The binder covers a mostly helical face of a bacterial DM2 domain-containing protein, where exposed aromatic and aliphatic side chains lie among lysines and arginines, with loops at the edge. All structures and binding changes described here are computed predictions, not experimental observations.

Target sequence: MAKATAKETPTKKAEAPAPKKAAKPAPKKAAQKTSGKTPDGKANSGIMAPLNVSADLAKIVGKEPLPRTQIIKKIWDYIKANDLQDKENRRMINADKDLKVVFDGKDQVSMFELAKVVNNHVKK

Starting 90-residue minibinder: SEEKMRRAERIKRRMRRLFKEYEELKKLVPEENPDFQELREAYDFFQIMYEMLKESPEKFDFEDLELLEEILEEFWEKFRKLRRKVRRQQ

Computed backbone of the complex, before any changes:
């Protein structure tokens, strides 16, 4: 049985992953930096706040400010209505002319990327 | 269709479990960890899909639900790998 020897191999320390500069520190306010937070868990922590959409995104979802979830719903409806899912890999979206502008010129993006791409086209 | 609706309910239950376990792992992982950032983007997507399933399940056909289940399982696999890595570094 000897292979049951516990090789308590010393774990390697985390090799230093490249630091990500993705998070820009928010400007600090003197009083406190919480705004729009809710005690209801995560339901009101920004995902439900209405957002203004870019002119390019408005061609797809309209100009009305909408929560991020509603914006994604409208994009999804557009994708389904225009049959933009890739037939061999349905997790991929093949952009038409209007959607390509929202995708920053990409012809294809994954469903996971939709939230990221929307973030580039909305603002408070 | 009753079968489609039952499948949608099953997916929603798995998503709620995912949300709970993700929030627990978030407490243990530095925000700049690149593996965690990838999971965060997927997590945002699943929150949105959960709300769509809750509000408008009829917009999902069986193939959409199968795809959603597949990508949810991929997320769980990546999540479990990161959780194991994090625990070994503790």
């Amino acid at each position: 049985m000897a292979k049951a020897t516990a090789k308590e191999t010393p774990t390697k320390k985390a090799e230093a992953p490249a630091p990500k500069k993705a998070a820009k520190p928010a400007p600090k306010k003197a009083a406190q930096k919480t705004s729009g937070k809710t005690p209801d868990g995560k339901a009101n922590s920004g995902i439900m706040a209405p957002l203004n959409v870019s002119a390019d995104l408005a061609k797809i979802v309209g100009k009305e400010p909408l929560p991020r979830t509603q914006i994604i719903k409208k994009i999804w409806d557009y994708i389904k209505a225009n049959d933009l899912q890739d037939k061999e890999n349905r997790r991929m979206i093949n952009a038409d002319k209007d959607l390509k502008v929202v995708f920053d010129g990409k012809d294809q993006v994954s469903m996971f990327e939709l939230a990221k791409v929307v973030n580039n086209h909305v603002k408070k | 269709s009753e079968e489609k609706m039952r499948r949608a309910e099953r997916i929603k239950r798995r998503m709620r479990r995912l949300f709970k376990e993700y929030e627990e792992l978030k407490k243990l992982v530095p925000e700049e960890n690149p593996d965690f950032q990838e999971l965060r983007e997927a997590y945002d997507f699943f929150q949105i899909m959960y709300e769509m399933l809750k509000e408008s399940p009829e917009k999902f056909d069986f193939e959409d639900l199968e795809l959603l289940e597949e990508i949810l399982e991929e997320f769980w696999e990546k999540f479990r790998k990161l959780r194991r890595k994090v625990r070994r570094q503790q």

The binder's second helix lies against target T69, I72, K73, W76 and F112. Its third helix runs past target K80, R90, R91, M111 and F112, and the loop between them reaches target D77. Each candidate is one mutation of the best design so far and is compared with that design.

## Candidate 1: I48→V

Binder I48, in the second helix, rests against target T69 and I72. Taken alone, the I48→V variant is predicted to bind about as tightly as the starting design, which is retained. The binder shifts and valine reaches the same residues, suggesting that the lost methyl group contributes little.

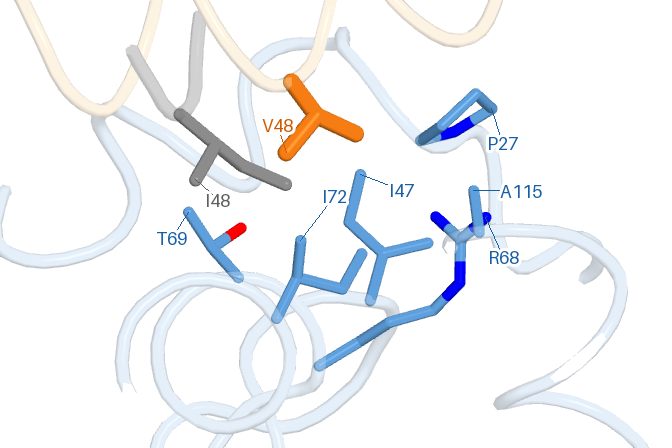
I48→V near target P27, I47, R68, T69, I72 and A115, with the old side chain gray, the new one orange and target residues blue. Dashes in these pictures mark polar contacts in a single prediction; only those that persist from model to model count as bonds in the text.

## Candidate 2: E32→Q

Binder E32 sits in a loop and has no lasting contact with the target. The predicted effect of E32→Q is negligible, and it is not kept. Glutamine also stays clear of the target, so this charge probably matters little.

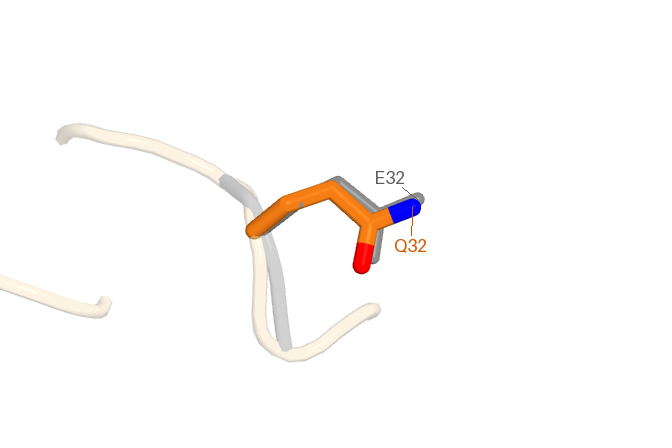
E32→Q, with the old binder overlaid on the new pose and no target residue near enough to draw.

## Candidate 3: A42→K

Binder A42, in the second helix, touches target F112. Given A42→K, the binder is expected to bind far better, and this becomes the best design so far.

Lysine still meets F112, and its long hydrocarbon stem can cover more of a ring than alanine can. The binder also repositions: its F60 meets target W76, its D61 forms a salt bridge with target K80, and its F46 leaves F112. The gain may owe as much to this new seating as to lysine itself.

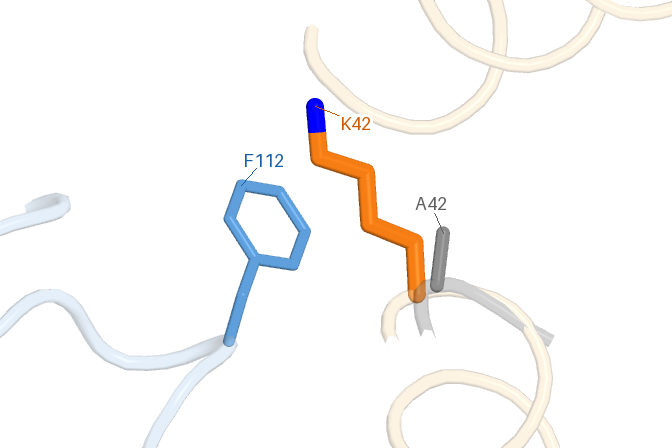
A42→K beside target F112, with the old binder overlaid on the new pose.

## Candidate 4: D64→T

Binder D64, in the third helix, forms salt bridges with target K80 and R90. With D64→T, predicted binding is diminished, and aspartate stays. Threonine touches target W76 but makes neither bridge. The binder moves, separating its K59 from target D77 and its F60 from W76, so the charge plausibly anchors the neighbouring loop too.

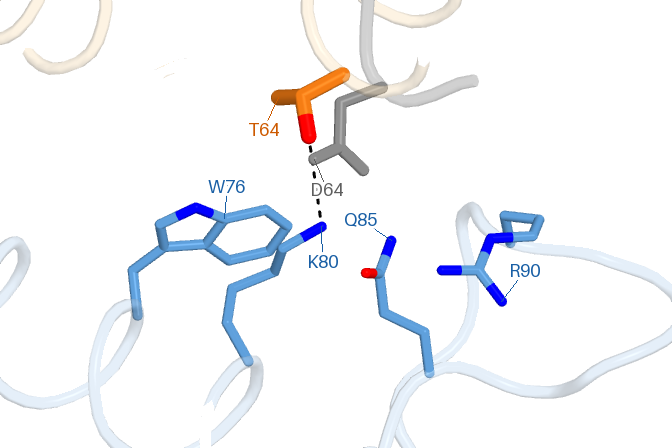
D64→T among target W76, K80, Q85 and R90.

## Candidate 5: F60→Y

Binder F60, in the connecting loop, leans on target W76. The F60→Y variant is predicted to bind far less tightly than the best design so far, and it is dropped. The complex cannot be placed reliably, leaving the new contacts unknown. The added hydroxyl may lack room or a hydrogen-bond partner.

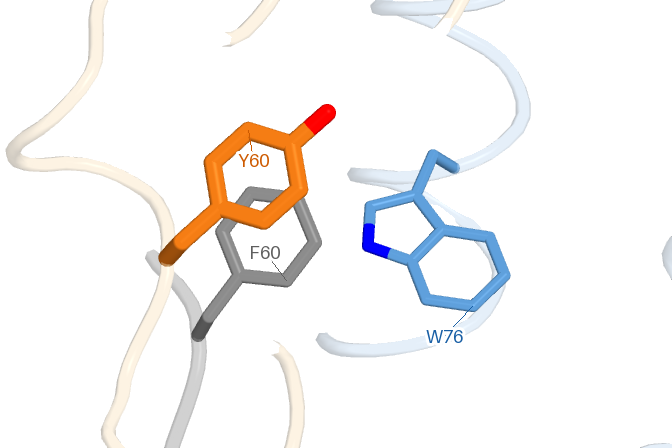
F60→Y beside target W76.

## Candidate 6: L67→Q

Binder L67, in the third helix, nestles against target R90, R91 and M111. The computed verdict on L67→Q is strongly detrimental, so leucine remains. No dependable binding arrangement emerges. Methionine and the arginine stems probably form a greasy patch that suits a polar amide poorly.

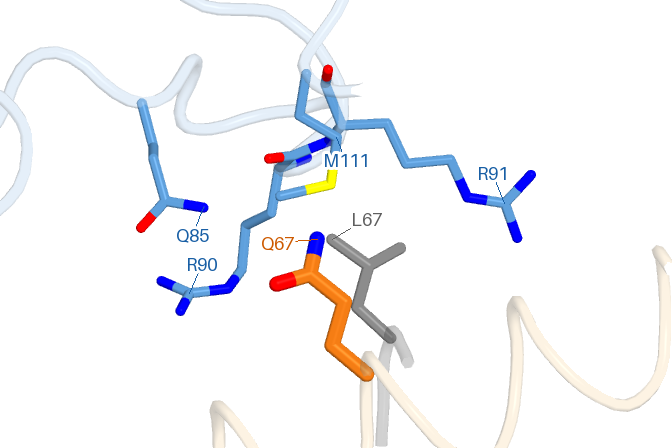
L67→Q among target Q85, R90, R91 and M111.

## Candidate 7: E74→D

Binder E74, further along the third helix, forms a salt bridge with target R91. With E74→D, the binder is predicted to bind worse, and the mutation is set aside. The bridge survives, so the contacts do not explain the loss. Aspartate's shorter reach and lower helix propensity are possible causes.

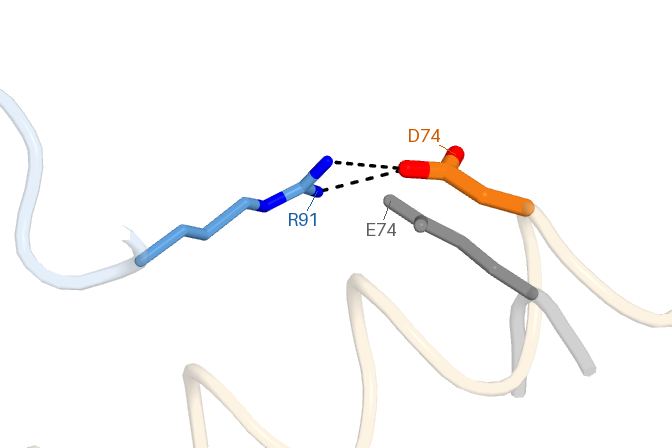
E74→D beside target R91.

## Candidate 8: D64→I

Binder D64 pairs with target K80 and R90. Under D64→I, modelled binding falls sharply, and aspartate is retained. The binder's placement becomes uncertain. Like threonine, isoleucine cannot pair with these positive charges, and its hydrophobic bulk may worsen the mismatch.

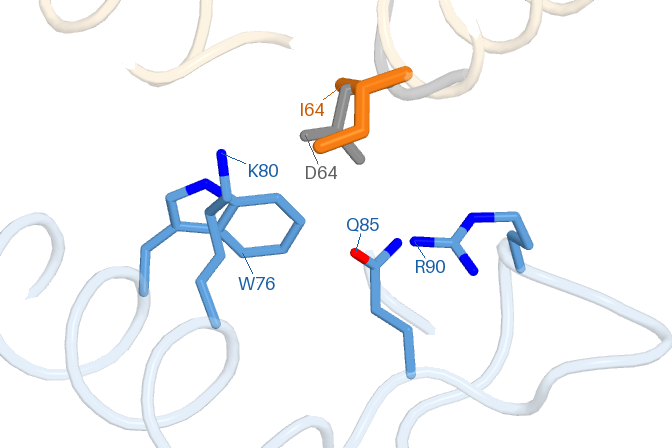
D64→I among target W76, K80, Q85 and R90.

## Candidate 9: I48→L

In the best design so far, binder I48 touches only target I72. The I48→L variant is predicted to bind more tightly, and the mutation is carried forward alongside A42→K.

Leucine reaches target R68 and A115 as well as I72. Binder E51 and E55 gain contact with target T69 and K73 respectively, and binder K59 gains a backbone hydrogen bond with target W76. Since valine made little difference in the starting design, shape seems to matter: leucine branches further from the backbone and may fill this site better.

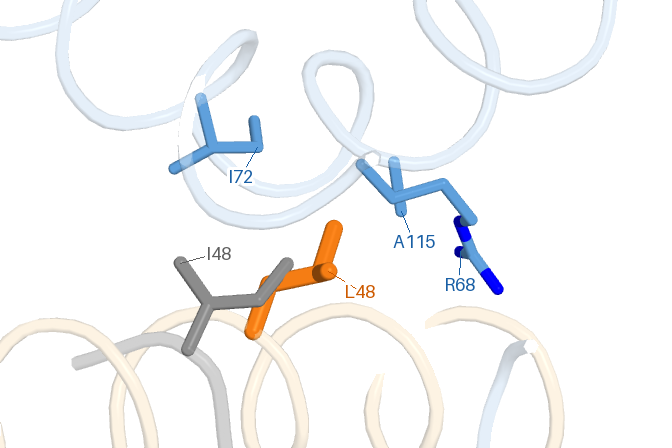
I48→L among target R68, I72 and A115.

## Candidate 10: E41→Q

Binder E41, in the second helix, initially paired with target K116 but now lies near the like-charged target E113. E41→Q is predicted to be detrimental and is not adopted. Glutamine only grazes target F112, E113 and K116, and binder E55 loses contact with target K73. Removing an apparent repulsion does not help here, and the contacts offer no clear explanation.

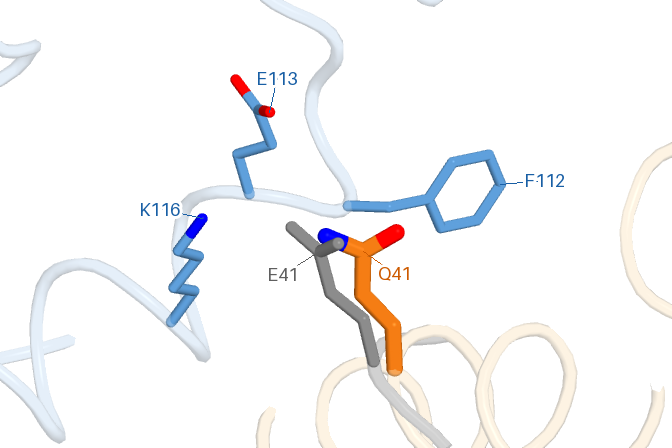
E41→Q near target F112, E113 and K116, with the old binder overlaid on the new pose.

## Candidate 11: I71→M

Binder I71, in the third helix, touches target F112. If the binder carries I71→M, it is expected to bind far better, and this mutation joins the two already kept.

Methionine spans target R91, M111 and F112. Binder E74 also gains contact with F112, although binder E55 loses one with target K73. A longer, flexible, unbranched side chain probably follows this nonpolar surface more closely than isoleucine does.

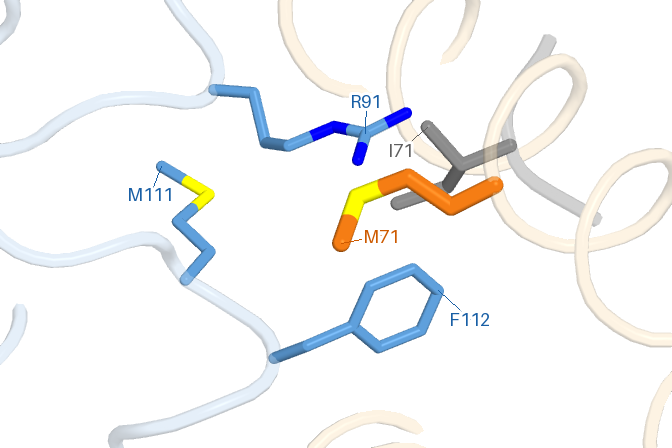
I71→M among target R91, M111 and F112.

## Candidate 12: D64→S

Binder D64 now touches target W76 and forms a salt bridge with target K80. With D64→S, predicted binding is greatly diminished, so aspartate stays. The modelled complex is too uncertain to interpret. Small polar, branched polar and hydrophobic replacements have all lost ground, which points to the missing negative charge.

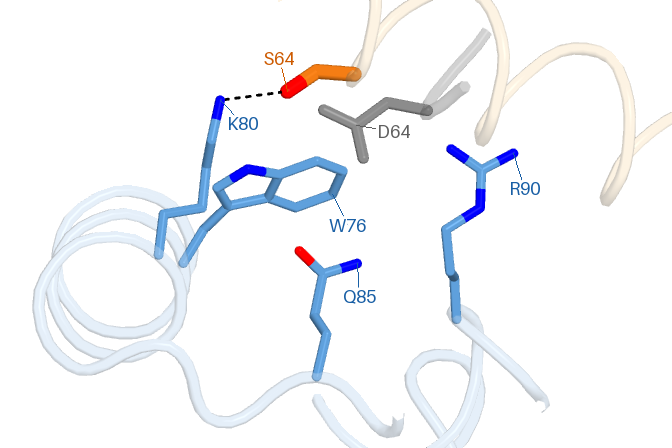
D64→S among target W76, K80, Q85 and R90.

## Candidate 13: K59→L

Binder K59, in the connecting loop, lies against target K73, makes a backbone hydrogen bond with target W76 and pairs with target D77. The K59→L variant is predicted to bind far less tightly, and it is discarded.

Leucine keeps only the K73 contact. Binder M52 replaces binder M49 against target I72, and binder E74 leaves target F112. Nonpolar contact apparently cannot make up for the lost polar bonds.

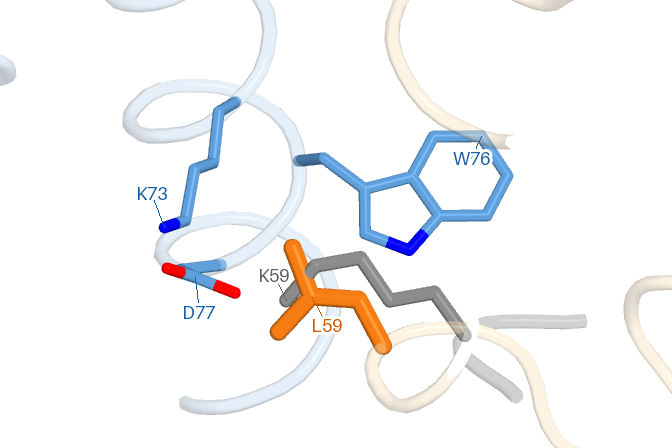
K59→L beside target K73, W76 and D77.

## Candidate 14: F60→L

Binder F60 rests against target W76. The computed effect of F60→L is inconsequential, and phenylalanine is kept. Leucine maintains that contact, though binder M49 loses target I72. Together with the tyrosine result, this suggests that the site needs a nonpolar side chain but not necessarily a ring.

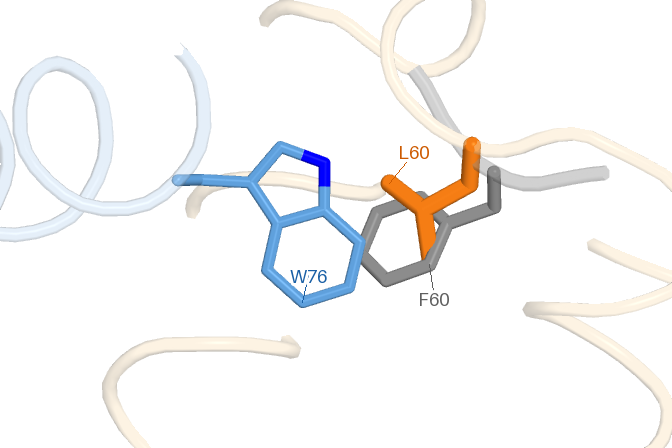
F60→L beside target W76.

## Candidate 15: K59→E

Binder K59 links the loop to target K73, W76 and D77. Given K59→E, the binder is expected to bind far worse, so lysine remains.

Glutamate, like leucine, keeps only the K73 contact. Binder E41, D61 and D64 gain polar bonds to target K116, K80 and W76 respectively, while binder E51, M52 and S56 lose target T69, W76 and K73. Both replacements forfeit lysine's bonds to W76 and D77, the probable shared cause, and glutamate may also repel D77.

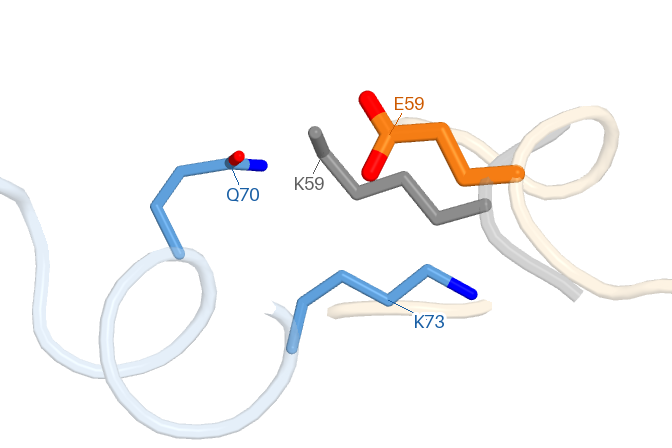
K59→E near target Q70 and K73, with the old binder overlaid on the new pose.

## Candidate 16: F46→L

Binder F46, in the second helix, is back in contact with target F112 in the best design so far. With F46→L, predicted binding is preserved, and the mutation is not taken up. Leucine also meets F112, and binder F45 gains contact with target L114, so ring stacking appears unnecessary at position 46.

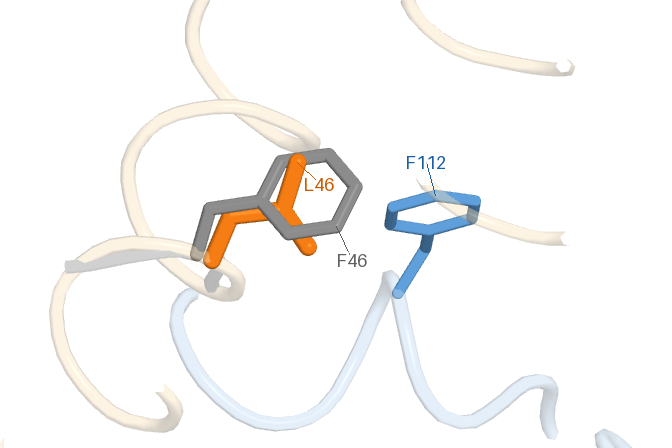
F46→L beside target F112.

## What the target wants from a binder

The best design overall carries A42→K + I48→L + I71→M. It is predicted to bind far better than the starting design, with a confidently modelled interface.

Final sequence: SEEKMRRAERIKRRMRRLFKEYEELKKLVPEENPDFQELREKYDFFQLMYEMLKESPEKFDFEDLELLEEMLEEFWEKFRKLRRKVRRQQ

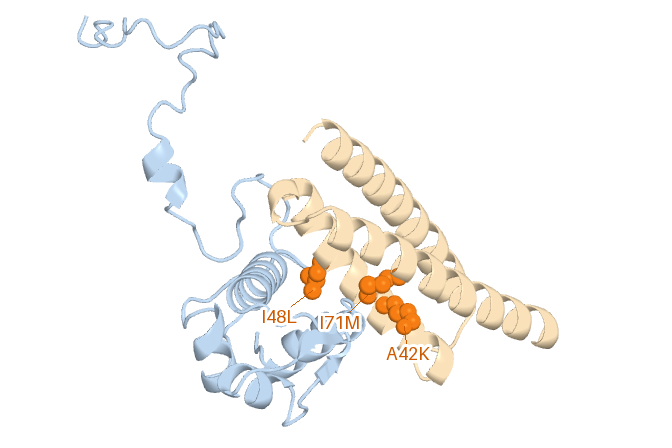
The whole final complex, with the target pale blue, the binder pale orange and side chains that differ from the start shown as orange spheres.

The predictions favor close nonpolar coverage of target M111 and F112, with a long side chain such as lysine at binder position 42, flexible methionine at 71 and hydrophobic leucine at 67. Binder F45 also covers this patch but is untested, and position 46 accepts phenylalanine or leucine. Around target R68, I72 and A115, leucine is preferred at binder position 48. Against target W76, binder position 60 takes phenylalanine or leucine.

They also favor specific charge pairs around these patches: binder K59 with target D77, binder D64 with target K80, and binder E74, at its full length, with target R91. The changes they argue against are neutralizing binder D64 or E41, replacing K59 with a hydrophobic or acidic residue, shortening E74, adding a hydroxyl to F60 and putting a polar amide at position 67.